Reshaping a nanobody against a UspA domain-containing protein

The nanobody covers an exposed strand edge, the loop leading into it and parts of the neighbouring helices on a UspA domain-containing protein from a Clostridiales bacterium. The surface offers open backbone and a hydrophobic patch bordered by glutamates.

Target sequence: MNKILIPIDQSEHSMKSFEYADQLYEKYQSEITVLNVQKKVYDGDKPADEILKRAEEYFNRREIPVVLRAEKTNDIAEKILEISEKDGFDLIIMTSHGMNAGKRLRLGSVTNKVVYHVKTPILVVK

Starting nanobody: QVQLVESGGGSVQAGGSLRLSCAASGSTFSRLTMGWYRQAPGKQRELVAAIRPSGRTKYADFVKGRFTISRDNAKNTVYLQMNSLKPEDTAVYYCKAGELVVRSTTGRAAYWGQGTQVTVSS

Folding the sequences together gives this model.
């Protein structure tokens, strides 16, 4: 059984990640965790509950079970890597864009760091 | 915390039928996605059938129309009607439940029953 991790931020690019997870759930009944990771000392982000509500609405409307998880840390990419390994995820789905990527088709800084270091299979969606 | 209890397993001749039941407690049943899995000795656990709160179903290819999953929300129970049973259907059958939304750093997305043995003799 596939265990899928979907790190998200407050950007509007998460929908593609949810769509791919939906397709995998349809085929494999995968366990889905949506993860929001924020820096401990930065107060410019929306509350994690508000960010995760988009995932809740998406999966709930489709009757797909989802775990919503929030973390705070000093290194966002490292926390994603740690969770993926420690909790035994089979796949990470991330967007190619983060909060700073709205103007270009390039990897966001967090996604880039995760891709470089990850041992878990990763799907980067555009 | 969701608890699942399977029943209805047993021994049957090839071509026969069995109906498995799985009673759920500890959560609102109408908000659970339910499924049946099986595991034969030496093999990995595999999906047999799943059913969403809306009644939408999914079946593994090997079922080929022989099994039907259904749910009764009034009885907090999911069923697997198994017809035209074959020796290769011999396995322990497990009930699985998924809560639609779990908020936790340690939350569990899925719960499993203890399993019920199905044995199909030729």
């Amino acid at each position: 059984m596939n265990k899928i991790l979907i790190p998200i931020d407050q950007s509007e690019h998460s929908m593609k990640s949810f769509e791919y997870a939906d397709q995998l759930y349809e085929k494999y009944q995968s366990e889905i965790t949506v993860l929001n990771v924020q820096k401990k000392v930065y107060d410019g982000d929306k509350p994690a509950d508000e960010i995760l509500k988009r995932a809740e609405e998406y999966f709930n409307r489709r009757e797909i079970p989802v775990v919503l998880r929030a973390e705070k840390t000093n290194d966002i990419a490292e926390k994603i890597l740690e969770i993926s390994e420690k909790d035994g995820f089979d796949l990470i789905i991330m967007t190619s864009h983060g909060m700073n990527a709205g103007k270009r088709l390039r990897l966001g800084s967090v996604t880039n760091k995760v891709v470089y270091h990850v041992k878990t299979p990763i799907l980067v969606v555009k | 915390q969701v608890q699942l209890v399977e029943s209805g397993g047993g021994s049957v001749q090839a071509g026969g039928s069995l109906r498995l039941s799985c009673a759920a407690s500890g959560s609102t049943f109408s908000r659970l996605t339910m499924g049946w899995y099986r595991q034969a000795p030496g093999k990995q656990r595999e999906l047999v059938a799943a059913i969403r709160p809306s009644g939408r179903t999914k079946y593994a290819d090997f079922v080929k129309g022989r099994f039907t999953i259904s749910r009764d929300n009034a009885k907090n129970t999911v069923y697997l009607q198994m017809n035209s049973l074959k020796p290769e259907d011999t396995a322990v059958y497990y009930c699985k439940a998924g809560e639609l939304v779990v908020r936790s750093t340690t939350g569990r997305a899925a719960y499993w029953g203890q399993g019920t043995q199905v044995t199909v003799s030729s």

Nothing here is measured: both the structures and the outcomes are computed predictions. Numbering is sequential along each chain and follows no antibody scheme.

At the start, binder L100, V102 and S104 in CDR3 pair with the backbone of target V66 and L68, while CDR2 meets target Y25, E26 and E63. Each design is compared with its parent, the best design so far.

With P53→Y, R56→F and R103→L, the binder's predicted hold loosens sharply. The parent's arginines form salt bridges with target E26 and E56, and its proline rests against target E63. The new design cannot be placed reliably. Losing charge pairs on an acidic surface is a plausible cause, though the changes cannot be separated.

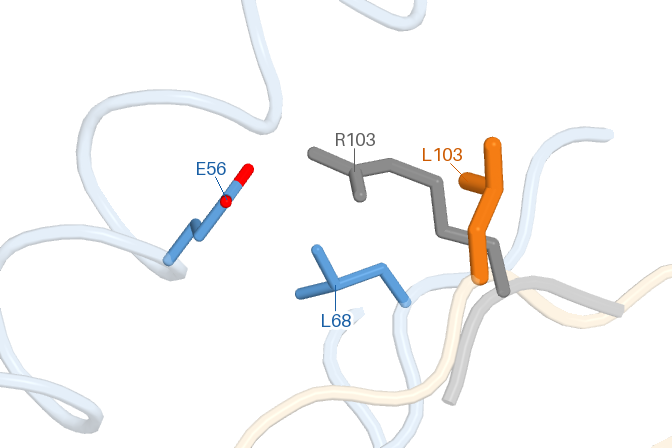
R103→L near target E56 and L68, with the old side chain gray, the new one orange and target residues blue. These views use one predicted model apiece and draw its polar contacts as dashes; the discussion ignores those that don't recur across predictions.

The predicted verdict on A109→N is improved binding. The CDR3 alanine only grazes the target, whereas asparagine reaches target V67, and neighbouring binder A110 settles against target E31. The extra reach probably helps, and this becomes the parent.

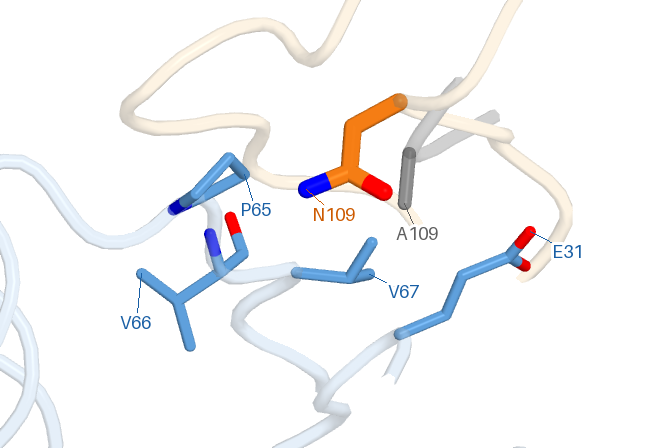
A109→N beside target E31, P65 and V67.

For T28→D, G98→A and V101→T, the computed outlook is positive. Binder position 28 stays off the interface, while the methyl of A98 meets target P65. T101 still lies against target E56 and L68 and now hydrogen-bonds to N60, although binder A110 loses its contact. Either CDR3 change could explain the gain, and all three carry forward.

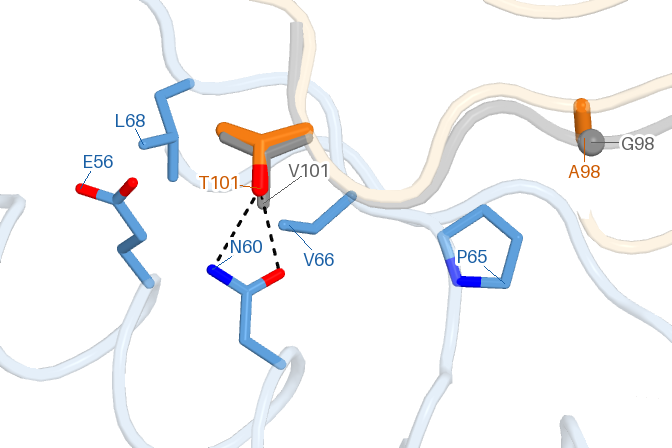
V101→T and G98→A among target E56, N60, P65 and L68.

With A50→D, the modelled hold loosens. Both side chains merely brush target Q29, but binder R52 loses contact with target Y25, even as binder L100 gains N60. An acid without a partner may disturb the nearby arginine, and the alanine stays.

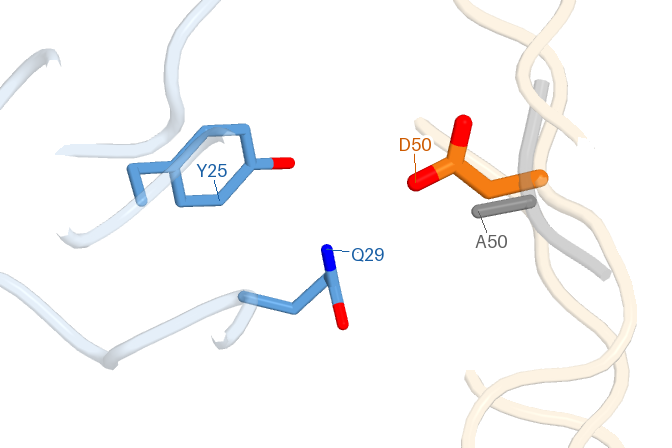
A50→D near target Y25 and Q29.

The verdict on T105→S is improved predicted binding. Threonine skims target R69, A70 and E71, while serine hydrogen-bonds to R69 through its own backbone. Dropping the methyl may let CDR3 settle closer, and the serine joins the parent.

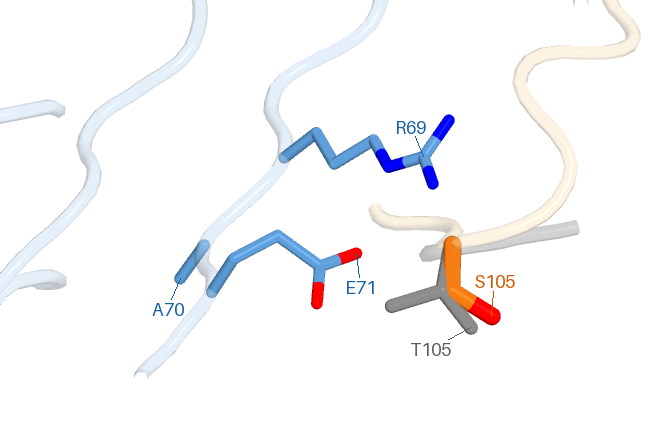
T105→S alongside target R69, A70 and E71.

The computed outlook for R31→K, S54→G and V102→A is negative. Binder position 31 loses a faint contact with target N60. Glycine keeps the backbone hydrogen bond to target E63 but lacks the one from serine's hydroxyl, while A102 preserves the strand pairing. Binder K58 also releases the backbone of target E26. New contacts elsewhere, including a salt bridge from binder K96 to target E31, apparently cannot compensate.

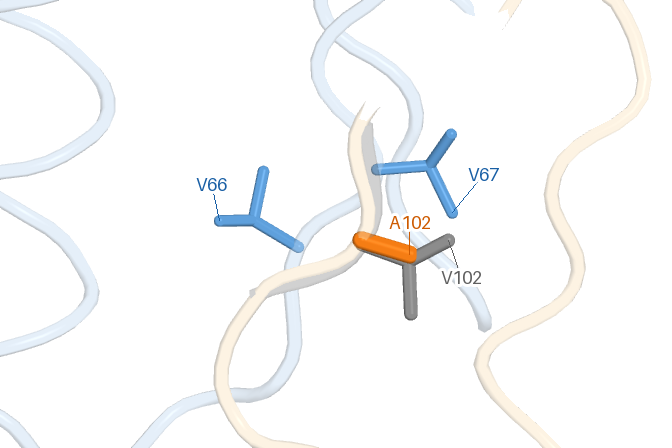
V102→A opposite target V66 and V67.

With L100→M, V102→F and G107→Y, the predicted hold becomes far looser. Yet methionine adds contact with target N60 and I64, phenylalanine covers V67, and tyrosine reaches K3, V67, D87 and F89. The strand pairing survives, though binder K58 again loses its hydrogen bond. These contacts do not explain so large a fall.

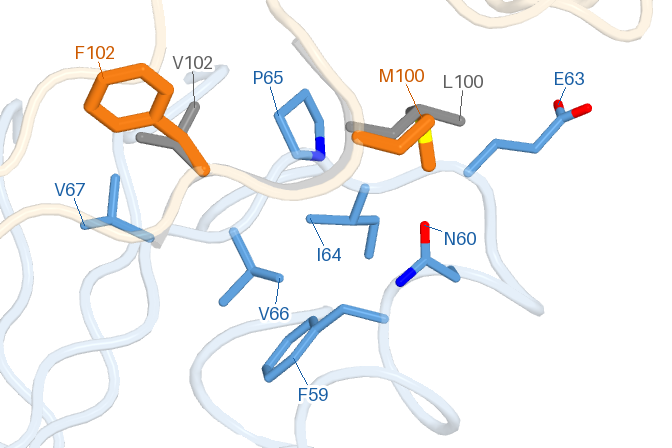
L100→M and V102→F along target N60, E63, I64 and V67.

The predicted verdict on L100→M alone is greatly reduced binding. Methionine keeps leucine's contacts with target E63 and V66 and adds I64, while binder T33 slips off target P65. Leucine's branched shape may seat better here. This change could by itself account for much of the previous design's fall.

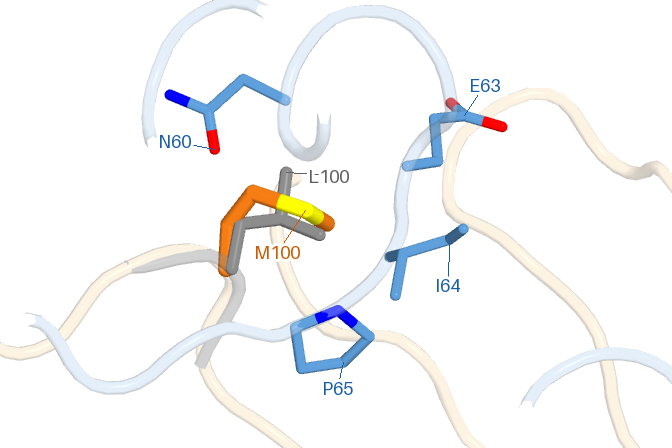
L100→M beside target N60, E63, I64 and P65.

For R103→Y, the modelled outlook is negative. Tyrosine still lies against target L68 and hydrogen-bonds to E56, but the salt bridge there is gone. Although binder K96 gains one with target E31, the result suggests that charge matters at position 103, and the arginine stays.

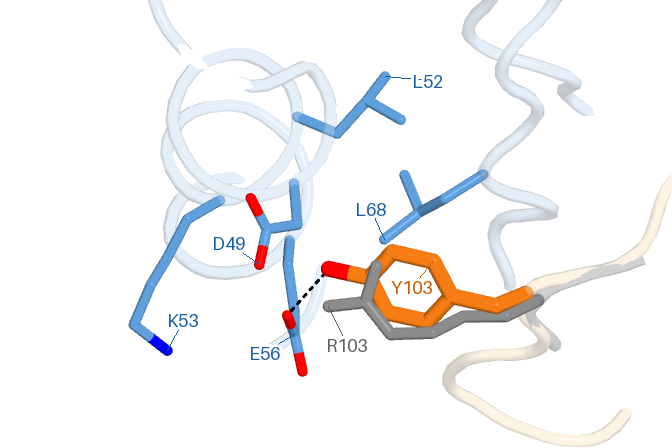
R103→Y among target L52, K53, E56 and L68.

With L100→T, V102→W and N109→Y, the computed hold loosens greatly. T100 still touches target E63 but loses the backbone pairing with V66, and binder T101 leaves target L68. W102 stays paired, and Y109 spreads over target E31, P65 and V67, hydrogen-bonding to the P65 backbone. Fraying at the start of the paired strand is a likely problem, though no change is isolated.

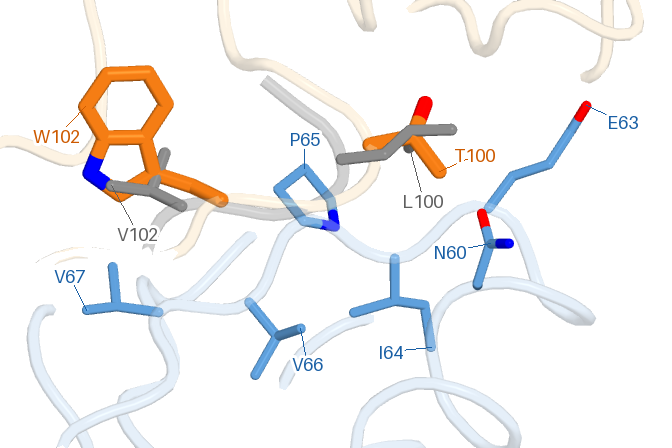
L100→T and V102→W along target E63, P65, V66 and V67.

The verdict on T33→L, A50→Y and P53→H is much weaker predicted binding. Leucine keeps the contact with target P65, tyrosine leans on Q29, and histidine adds a hydrogen bond to E63. Meanwhile binder R56 switches its salt bridge from target E26 to E63, and binder K58 takes over E26. The added bulk may force CDR2 into a poorer arrangement.

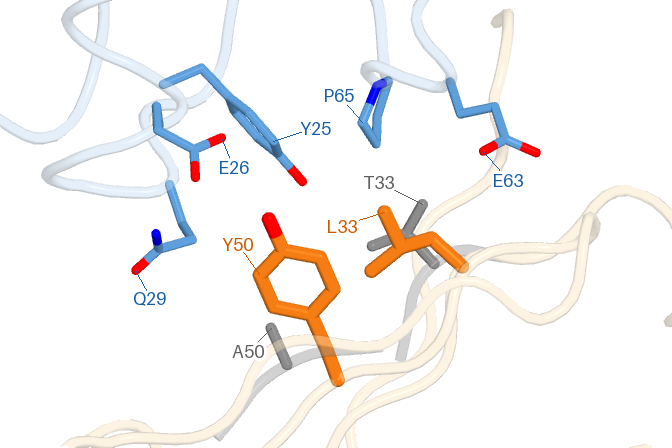
T33→L and A50→Y near target Y25, Q29, E63 and P65.

The predicted outlook for T33→V, E99→P and S105→T is positive. Valine gives target P65 a wholly nonpolar neighbour. P99 touches the target as lightly as the glutamate does, but may stiffen CDR3, and it removes a negative charge near an acidic surface. T105 trades the hydrogen bond to target R69 for packing against it. Binder V102 also meets target V67, and binder N109 hydrogen-bonds to target E31. All three changes enter the parent, although serine's earlier advantage at 105 suggests the reversal may simply be carried by the others.

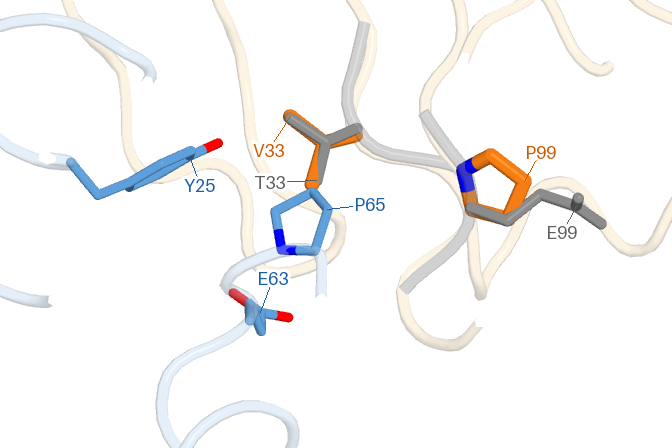
T33→V and E99→P near target Y25, E63 and P65.

With V33→N, T101→V and N109→L, the modelled hold loosens. N33 gains hydrogen bonds to target Y25 and the E63 backbone. However, V101 gives up target E56 and the hydrogen bond to N60, and L109 touches target E31 without bonding to it. The polar losses in CDR3 may outweigh the gains in CDR1.

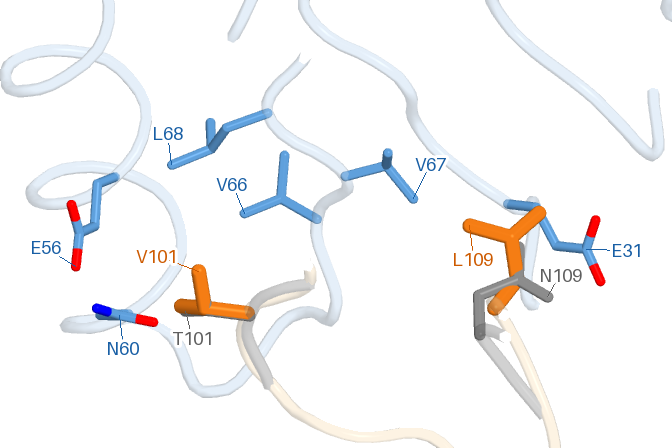
T101→V and N109→L among target E31, N60, V67 and L68.

The computed verdict on R52→I, P53→Y and S54→L is sharply reduced binding. The parent's R52 lies against target Y25 and E63, forms a salt bridge with E26 and hydrogen-bonds to the R62 backbone. Isoleucine retains only E63. Binder positions 53 and 54 lose steady contact, and binder R56 loses its salt bridge, so the polar anchor in CDR2 appears largely dismantled.

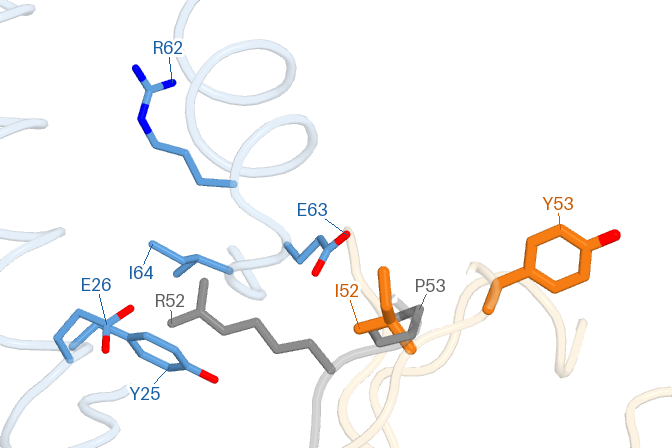
R52→I and P53→Y facing target Y25, E26, R62 and E63.

For K58→S, the predicted outlook is roughly neutral. Lysine's hydrogen bond to the target E26 backbone gives way to a glancing contact with Q29. That bond seems dispensable, and the parent is retained.

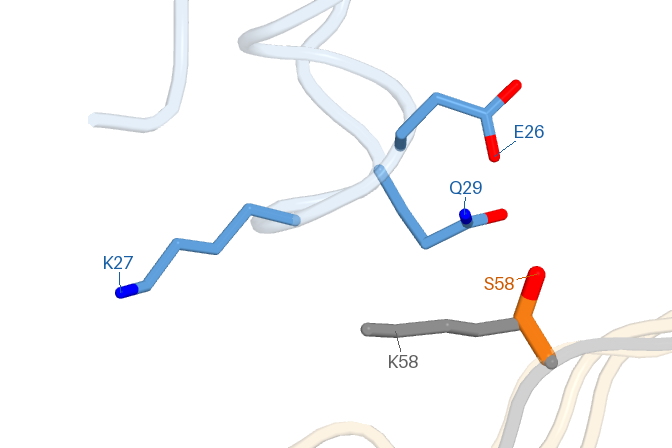
K58→S near target E26, K27 and Q29.

The best design overall carries T28→D, T33→V, G98→A, E99→P, V101→T and A109→N, with position 105 back at threonine. It is predicted to bind far better than the start, through a confidently modelled interface.

Final nanobody: QVQLVESGGGSVQAGGSLRLSCAASGSDFSRLVMGWYRQAPGKQRELVAAIRPSGRTKYADFVKGRFTISRDNAKNTVYLQMNSLKPEDTAVYYCKAAPLTVRSTTGRNAYWGQGTQVTVSS

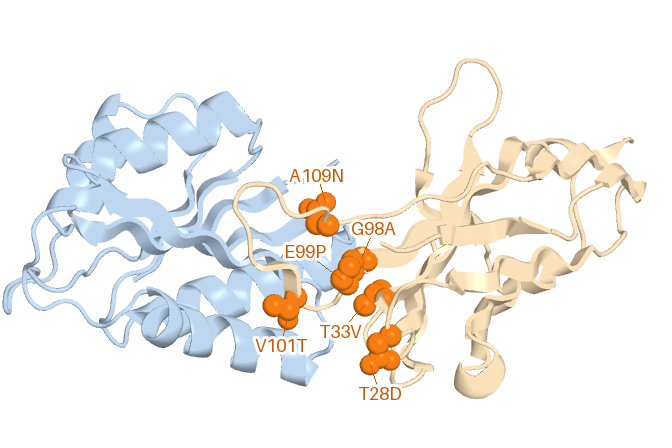
The whole final complex, with the target pale blue, the binder pale orange and side chains that differ from the start as orange spheres.

The predictions favour a binder whose CDR3 pairs with the backbone of target V66 and L68, with leucine at 100 and arginine at 103 facing target E56. Asparagine at 109, beside target V67 and E31, also helps. On the less direct evidence of grouped changes, they favour threonine at 101 for target N60, valine at 102, proline at 99, and small nonpolar residues at 33 and 98 around target P65. In CDR2, they favour keeping R52, P53, S54 and R56 against target E26 and E63.

They disfavour an acid at binder position 50, methionine at 100 and the loss of salt-bridging arginines. Designs that crowd either loop with bulky side chains also fare poorly, even when they touch more of the target.